Interviewer: The target is adenosylcobinamide kinase from Desulfomicrobiaceae, possibly a single domain of it: MVELILGGAASGKSRFAVERLLSFPHPVFLATGKAHDLGFREQIEAHRRERPEHLPVVECGVHLAAALRSLQGTSVLVESLDFWAFAALDAGVWSAESAALMDVVENWRQGRLLMVSQEMGLSPLVMDAGARRLARALGGLHQKLAAVCQHVYLVVAGLPQTLK

The starting nanobody, numbered sequentially along its chain, is: QVQLVESGGRLVQTGGSLRLSCAASGDTSGIDAMGWFRQAPGKEREFVAAIKREYGFTYYADSVAGRFTISRDNAKNTVALQMNSLKPEDTAIYYCAAGKLILRLDQADYWGQGTQVTVSS

Backbone model:
């Protein structure tokens, strides 16, 4: 079961995604960057008191697809596609890594895969060329993912809306 | 058969540092991950850290991220756990583990004998 969770900056999308992750067996947090902000730590810590096992945290850099292949059969939360896309574009490996991600998602057979991403297409002023390139790359990827995901959510003001 | 031997456990003061080592011997061809679990008095054994052969992916329990660093010496089939900023709650027997994926107890195929780490206040 594969899910896409979209939202703007400070939308509450990450909180919603972590709450969903922790409802499934064998949760793993896959960070595409450094996901060590205070809010996530407090939320994870609160759930740890209810569940004595520690939540594994993985940092994958640009190798998101390879990290996901090693985690089949677990419940994985990817936080976040937008940071990963930025890193992959900067490293010049976007085409290869995005194609590899689509292959993993289309063949995800066991466990849950939750992917958090920033919805950038509703921002009215994208002045930087790098930010425009990222927004186009993410927008294209989001459309491909939404076509194959079983569930797509948009989180606005802390409220999840079901798109699919 | 794979044998795992831990070393480096000892008594240290709060805020101190300690380096654990684990050497793997035998037929290691089926091992994709090596790492550490720990068991504190009166608690269940819990995941600490793991490192994969492929890409060197590192996995950490949220409670140790930023304080502990796992590393691998492929030439010697050893993994090391550098533990910094130690706290009394890090007191436990630390077990080396190996397998294809070792994020949970039931995924580890091989276990070491354990090494005691004690952090005094």
């Amino acid at each position: 079961m594969v899910e896409l969770i979209l939202g703007g900056a400070a939308s509450g999308k990450s909180r919603f995604a972590v709450e969903r992750l922790l409802s499934f067996p064998h949760p793993v947090f896959l960070a595409t960057g450094k996901a060590h902000d205070l809010g996530f730590r407090e939320q994870i810590e609160a759930h740890r008191r209810e569940r004595p096992e520690h939540l594994p945290v993985v940092e994958c850099g640009v190798h998101l697809a390879a990290a996901l292949r090693s985690l089949q059969g677990t419940s994985v939360l990817v936080e976040s596609l937008d940071f990963w896309a930025f890193a992959a574009l900067d490293a010049g490996v976007w085409s290869a890594e995005s194609a590899a991600l689509m292959d993993v998602v289309e063949n995800w057979r066991q466990g849950r895969l939750l992917m958090v991403s920033q919805e950038m297409g509703l921002s009215p002023l994208v002045m930087d060329a790098g930010a425009r390139r990222l927004a186009r790359a993410l927008g294209g990827l989001h459309q491909k993912l939404a076509a194959v995901c079983q569930h797509v959510y948009l989180v606005v003001a802390g409220l999840p809306q079901t798109l699919k | 058969q794979v044998q795992l031997v831990e070393s480096g456990g000892r008594l240290v003061q709060t805020g101190g540092s300690l380096r654990l080592s684990c050497a793997a011997s035998g037929d290691t061809s089926g091992i994709d991950a090596m790492g550490w679990f720990r068991q504190a008095p009166g608690k269940e054994r819990e995941f600490v850290a793991a490192i994969k052969r492929e890409y060197g992916f590192t996995y950490y329990a949220d409670s140790v991220a930023g304080r502990f660093t796992i590393s691998r010496d492929n030439a010697k089939n050893t993994v090391a756990l550098q533990m910094n900023s130690l706290k009394p709650e890090d007191t436990a027997i630390y077990y080396c583990a190996a397998g294809k994926l070792i994020l949970r107890l039931d995924q580890a195929d091989y276990w070491g004998q354990g090494t005691q780490v004690t952090v005094s206040s």

Designer: Every structure and outcome here is a computational prediction, with no experimental measurement behind it.

Interviewer: The first round is Y55Q. In the binder's CDR2, Tyr55 rests against the target's His63 and Ala66. What does glutamine do there?

Designer: It makes a far poorer predicted binder, with no dependable placement on the target. Glutamine is polar and flexible, and probably cannot replace the flat face that the ring offers those residues. The starting design remains the parent, the best so far, on which the next swap is made.

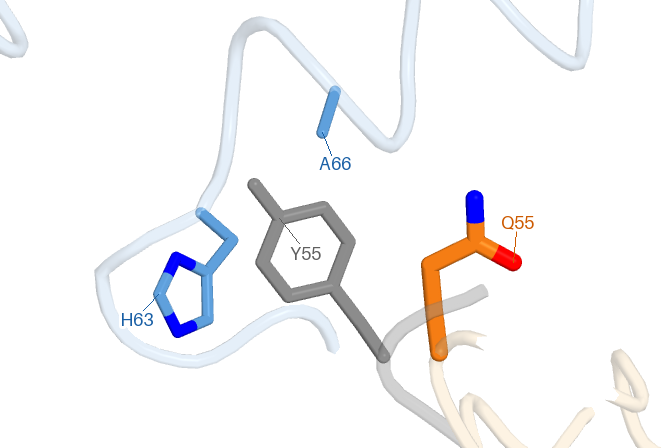
Y55Q laid onto the parent's pose near the target's His63 and Ala66, with the old side chain gray, the new one orange and target residues blue. Throughout, dashed lines are the polar contacts of just the one model drawn; the description keeps to bonds found in a majority of the models.

Interviewer: Y55M puts a hydrophobic chain in place of that same ring, next to the target's His63 and Ala66. How does it fare?

Designer: It ranks far worse, and the complex is again uncertain. Hydrophobic character alone seems insufficient, which suggests that tyrosine's shape or its hydroxyl matters. Tyr55 stays.

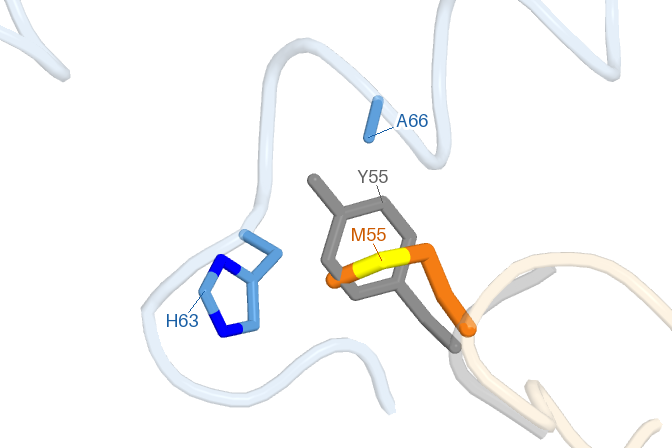
Y55M, shown with the target's His63 and Ala66.

Interviewer: Next is Y59S, also in CDR2. The binder's Tyr59 lies against the target's Val58 and hydrogen-bonds to its Ser70.

Designer: The calculation favors this swap, so it becomes the parent. Serine gives up the Ser70 bond but still touches Val58, and it bonds to the backbone of the target's Val57.

Nearby contacts rearrange. The binder's Thr58 gains a backbone bond with the target's Glu59, its Leu103 reaches Val58, and its Arg104 bonds to the backbone of Pro27. Meanwhile the binder's Phe47, Tyr60 and Asp62 lose their respective contacts with the target's Pro56, Val57 and Ile44. A smaller residue may let CDR2 settle more closely along the target's strand.

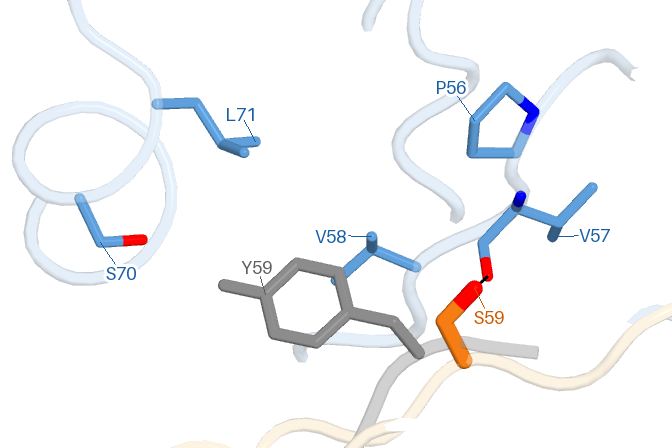
Y59S, shown with the target's Pro56, Val57, Val58, Ser70 and Leu71.

Interviewer: What about L103Y in CDR3? The binder's Leu103 sits on the target's Val28, Pro56 and Val58.

Designer: That is strongly disfavored, and no convincing binding arrangement emerges. Those target residues form a nonpolar patch that leucine appears to fit well. A longer, rigid ring with a polar tip probably does not, so leucine is kept.

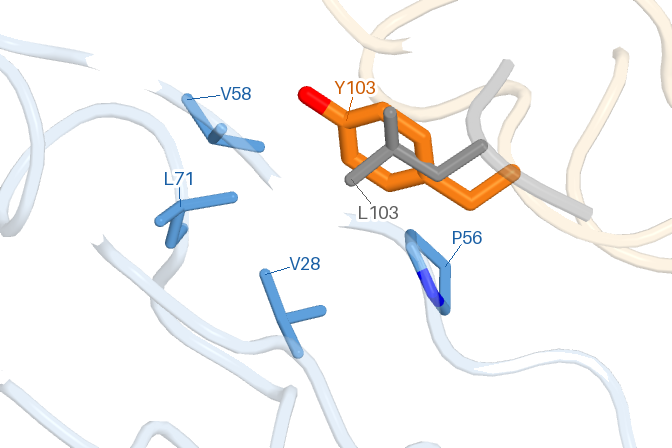
L103Y, shown with the target's Val28, Pro56, Val58 and Leu71.

Interviewer: Then comes T58A in CDR2. The binder's Thr58 has a backbone-to-backbone hydrogen bond with the target's Glu59.

Designer: The result is a far better predicted binder and the new parent. Alanine keeps that bond. The binder's Phe47 returns to the target's Pro56, its Tyr60 pairs with the Val57 backbone again, and its Asp62 regains Ile44. In exchange, the binder's Ser59 loses its bond to the target's Val57, Asp62 stops resting on Arg48, and Leu103 leaves Val58.

Removing threonine's branch close to the main chain may let the binder pair with the target's strand at Val57 and Glu59 together.

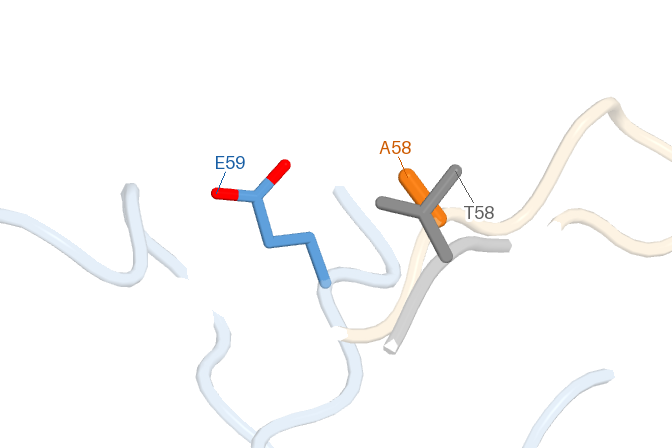
T58A, shown with the target's Glu59.

Interviewer: The binder's Lys52, in CDR2, only grazes the target's Ser70. What happens with K52H?

Designer: It ranks worse and is set aside. Histidine makes just as little contact with Ser70, but the shifts of the previous round reverse, including loss of the backbone bond between the binder's Tyr60 and the target's Val57. The effect may be indirect, through the way the loop sits.

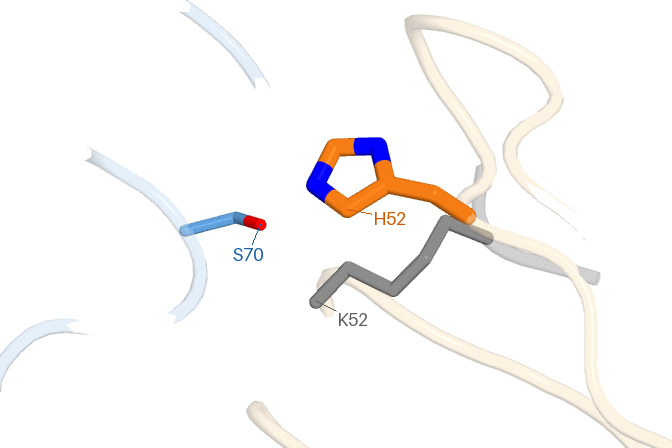
K52H, shown with the target's Ser70.

Interviewer: In CDR3, Leu101 is at the very edge of contact with the target's Ser70 and Leu71. How does L101R compare?

Designer: It is a much poorer predicted binder, whose position on the target cannot be pinned down. Leucine's faint contacts don't explain so large a drop. Arginine's length or positive charge may be hard to accommodate here. The parent is unchanged.

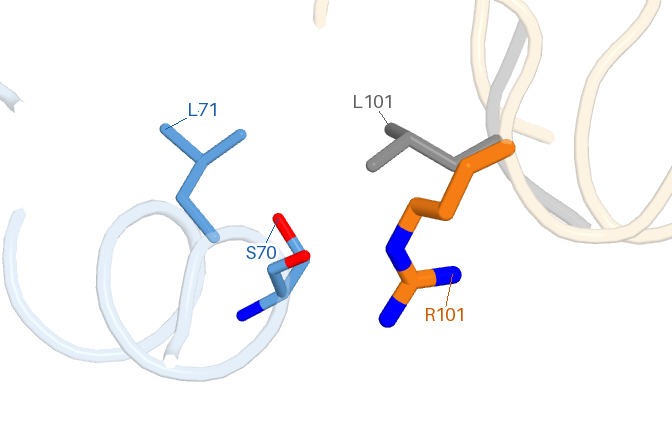
L101R laid onto the parent's pose, with the target's Ser70 and Leu71.

Interviewer: Y55W keeps an aromatic ring where the binder's Tyr55 meets the target's His63 and Ala66. What is the outcome?

Designer: The calculation strongly disfavors it and finds no reliable pose. Tryptophan is aromatic but broader, and it lacks the hydroxyl. Taken with glutamine and methionine, this suggests a close fit specific to tyrosine, which is retained.

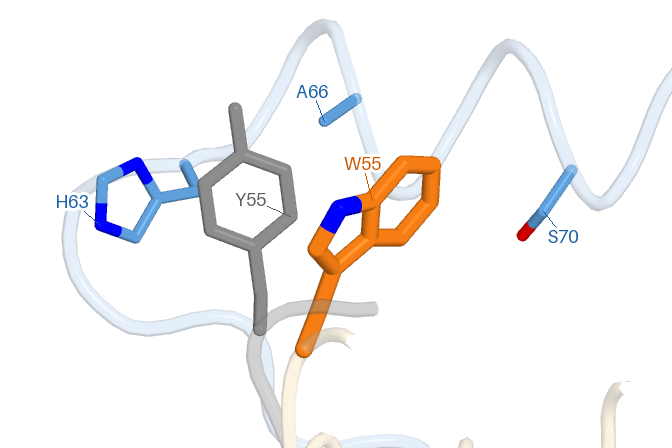
Y55W laid onto the parent's pose, with the target's His63, Ala66 and Ser70.

Interviewer: Now Y55M comes together with L101V. The binder's Tyr55 covers the target's His63 and Ala66, while its Leu101 brushes Ser70 and Leu71.

Designer: The pair ranks far worse, without a trustworthy complex, and neither swap is kept. Y55M alone did the same to an earlier parent, so it could account for the whole drop. Valine offers no rescue, but its own effect is unknown.

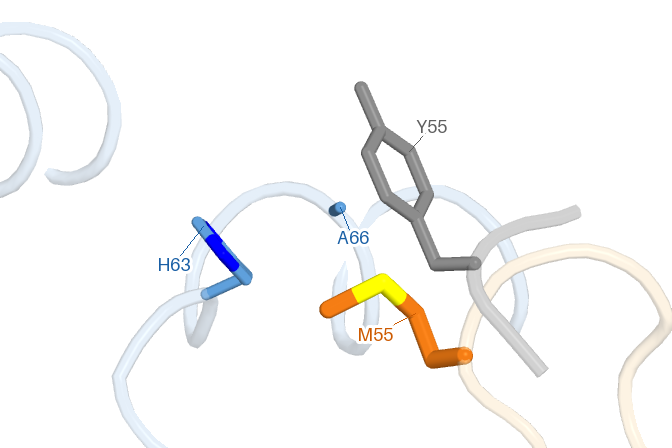
Y55M from the paired swap, shown with the target's His63 and Ala66.

Interviewer: Another round combines F57W and A58L in CDR2. The binder's Phe57 nestles among the target's Cys60, His63, Ala66 and Ala67, and its Ala58 pairs with the Glu59 backbone.

Designer: Together they give a far poorer predicted binder, so the parent stands. Trp57 keeps the target's Ala67, touches Val58 and bonds to Ser70, but it leaves Cys60, His63 and Ala66. Leu58 holds the backbone bond and adds side-chain contact with Glu59.

The binder's Lys52, Ser59 and Leu103 gain contacts, while its Phe47, Tyr60 and Asp62 again lose theirs with the target's Pro56, Val57 and Ile44. The added bulk probably shifts the loop, though neither swap can be blamed individually.

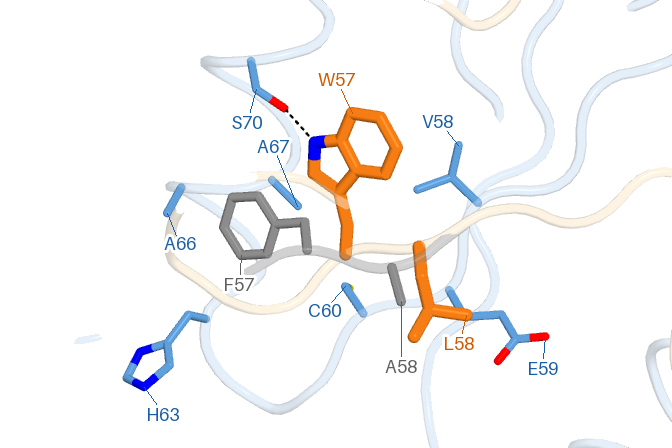
F57W and A58L, shown with the target's Val58, Glu59, Cys60, His63, Ala66, Ala67 and Ser70.

Interviewer: What about A58N on its own, where the binder's alanine has that backbone bond to the target's Glu59?

Designer: It ranks about the same, and the parent keeps alanine. The bond persists and no other contact changes. Asparagine is close to threonine in size but branches farther from the backbone, so shape may matter as well as volume.

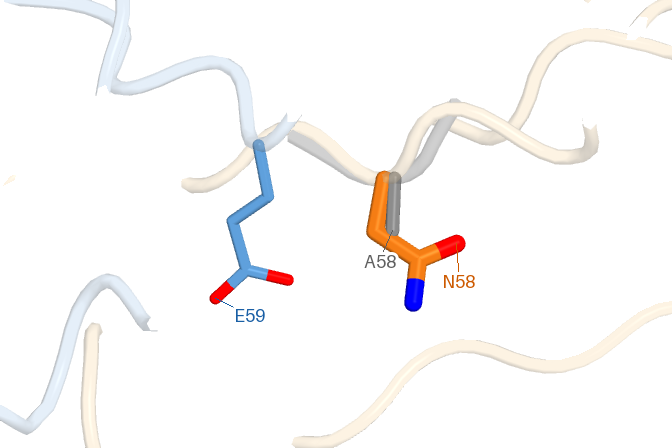
A58N, shown with the target's Glu59.

Interviewer: And A58Y, at the same backbone contact with the target's Glu59?

Designer: That one is heavily disfavored, with no well-defined docking, and it is dropped. A large ring may interfere with the close approach that backbone pairing needs.

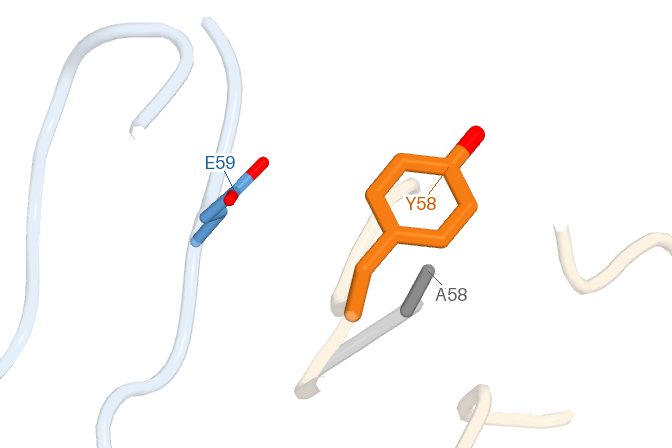
A58Y, shown with the target's Glu59.

Interviewer: In the current parent, Leu103 touches the target's Val28 and Pro56. What does L103V do?

Designer: It makes a much poorer predicted binder, and the model cannot place it with confidence. Valine is still nonpolar, but it may be too short to reach the patch. Since the larger tyrosine also ranks far worse, leucine's particular size and shape seem important, and it stays.

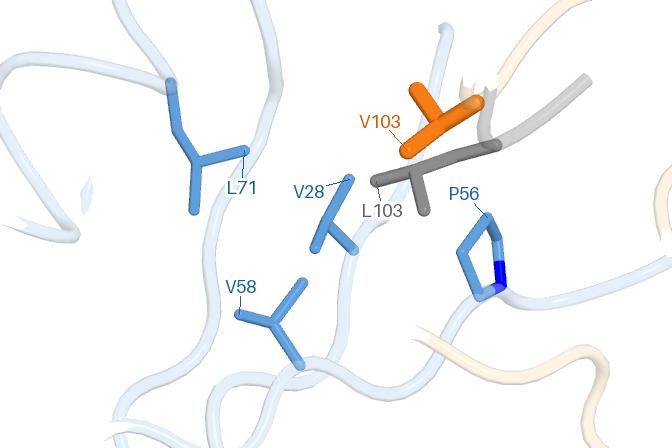
L103V, shown with the target's Val28, Pro56, Val58 and Leu71.

Interviewer: Next, K52D is paired with L101Q. The binder's Lys52 skims the target's Ser70, and its Leu101 skims Ser70 and Leu71.

Designer: This combination ranks better, and both swaps enter the parent. Gln101 hydrogen-bonds to the backbone of the target's Ser70, while Asp52 has no lasting contact with the target. A neutral amide suits an exposed backbone group, so that bond is a plausible contributor. Replacing a positive charge with a negative one could also matter, and neither swap appears alone to separate the effects.

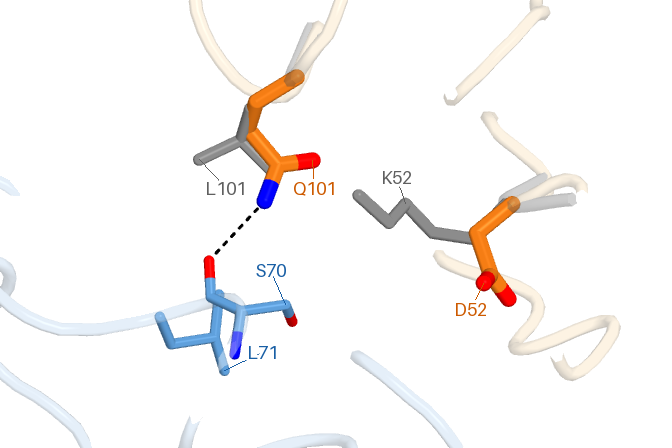
L101Q and K52D, shown with the target's Ser70 and Leu71.

Interviewer: How does A58F fare, where the binder's Ala58 pairs with the backbone of the target's Glu59?

Designer: It is disfavored, so alanine remains. Phenylalanine preserves the backbone bond but adds no contact. The contacts don't explain the drop, although it agrees with tyrosine in suggesting that rings suit this position poorly.

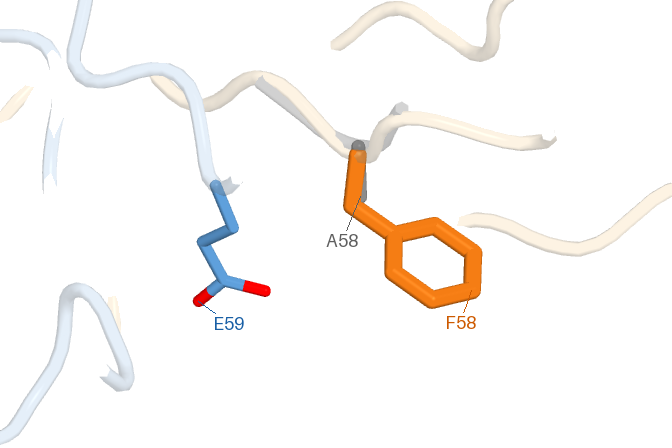
A58F, shown with the target's Glu59.

Interviewer: Which design comes out best overall?

Designer: The one carrying K52D, T58A, Y59S and L101Q. It is a far better predicted binder than the start, with a confidently modelled interface. Its sequence is: QVQLVESGGRLVQTGGSLRLSCAASGDTSGIDAMGWFRQAPGKEREFVAAIDREYGFASYADSVAGRFTISRDNAKNTVALQMNSLKPEDTAIYYCAAGKQILRLDQADYWGQGTQVTVSS

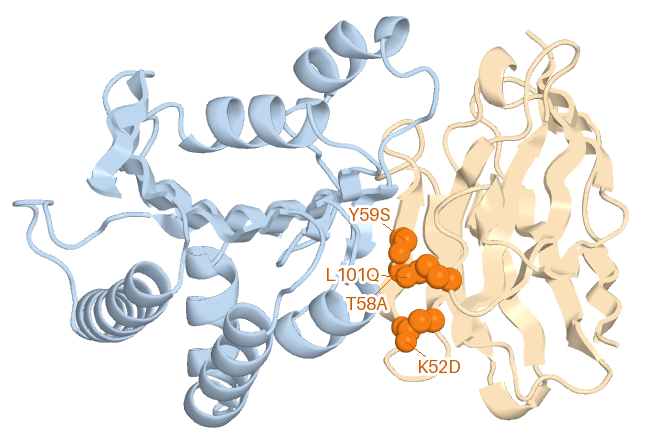
The whole final complex, with the target pale blue, the binder pale orange and the side chains that differ from the start as orange spheres.

Interviewer: What does this target want from a binder?

Designer: The predictions favor backbone pairing along its exposed strand, with the binder's Ala58, Tyr60 and Asp62 meeting the target's Glu59, Val57 and Leu55. Modest side chains suit that stretch of the binder: alanine or asparagine at 58, and serine at 59.

Beside the strand, they favor closely fitted packing. The binder's Tyr55 and Phe57 cover the target's His63 and Ala66, and its Leu103 covers Val28 and Pro56. At the edge, the binder's Gln101 bonds to the target's Ser70 backbone, and is favored in combination with Asp52.

The binder's Glu46, Ala61 and Ser63 surround the target's His54, its Phe47 rests on Pro56, and its Arg104 holds His26. Those positions are never varied, so their preferences are unknown. The same goes for the binder's Asp62, which sits near the like-charged Glu45 of the target.

On the binder, the calculation argues against replacing Tyr55 or Leu103, putting a ring at 58, enlarging 57 and 58 together, or introducing histidine at 52 or arginine at 101.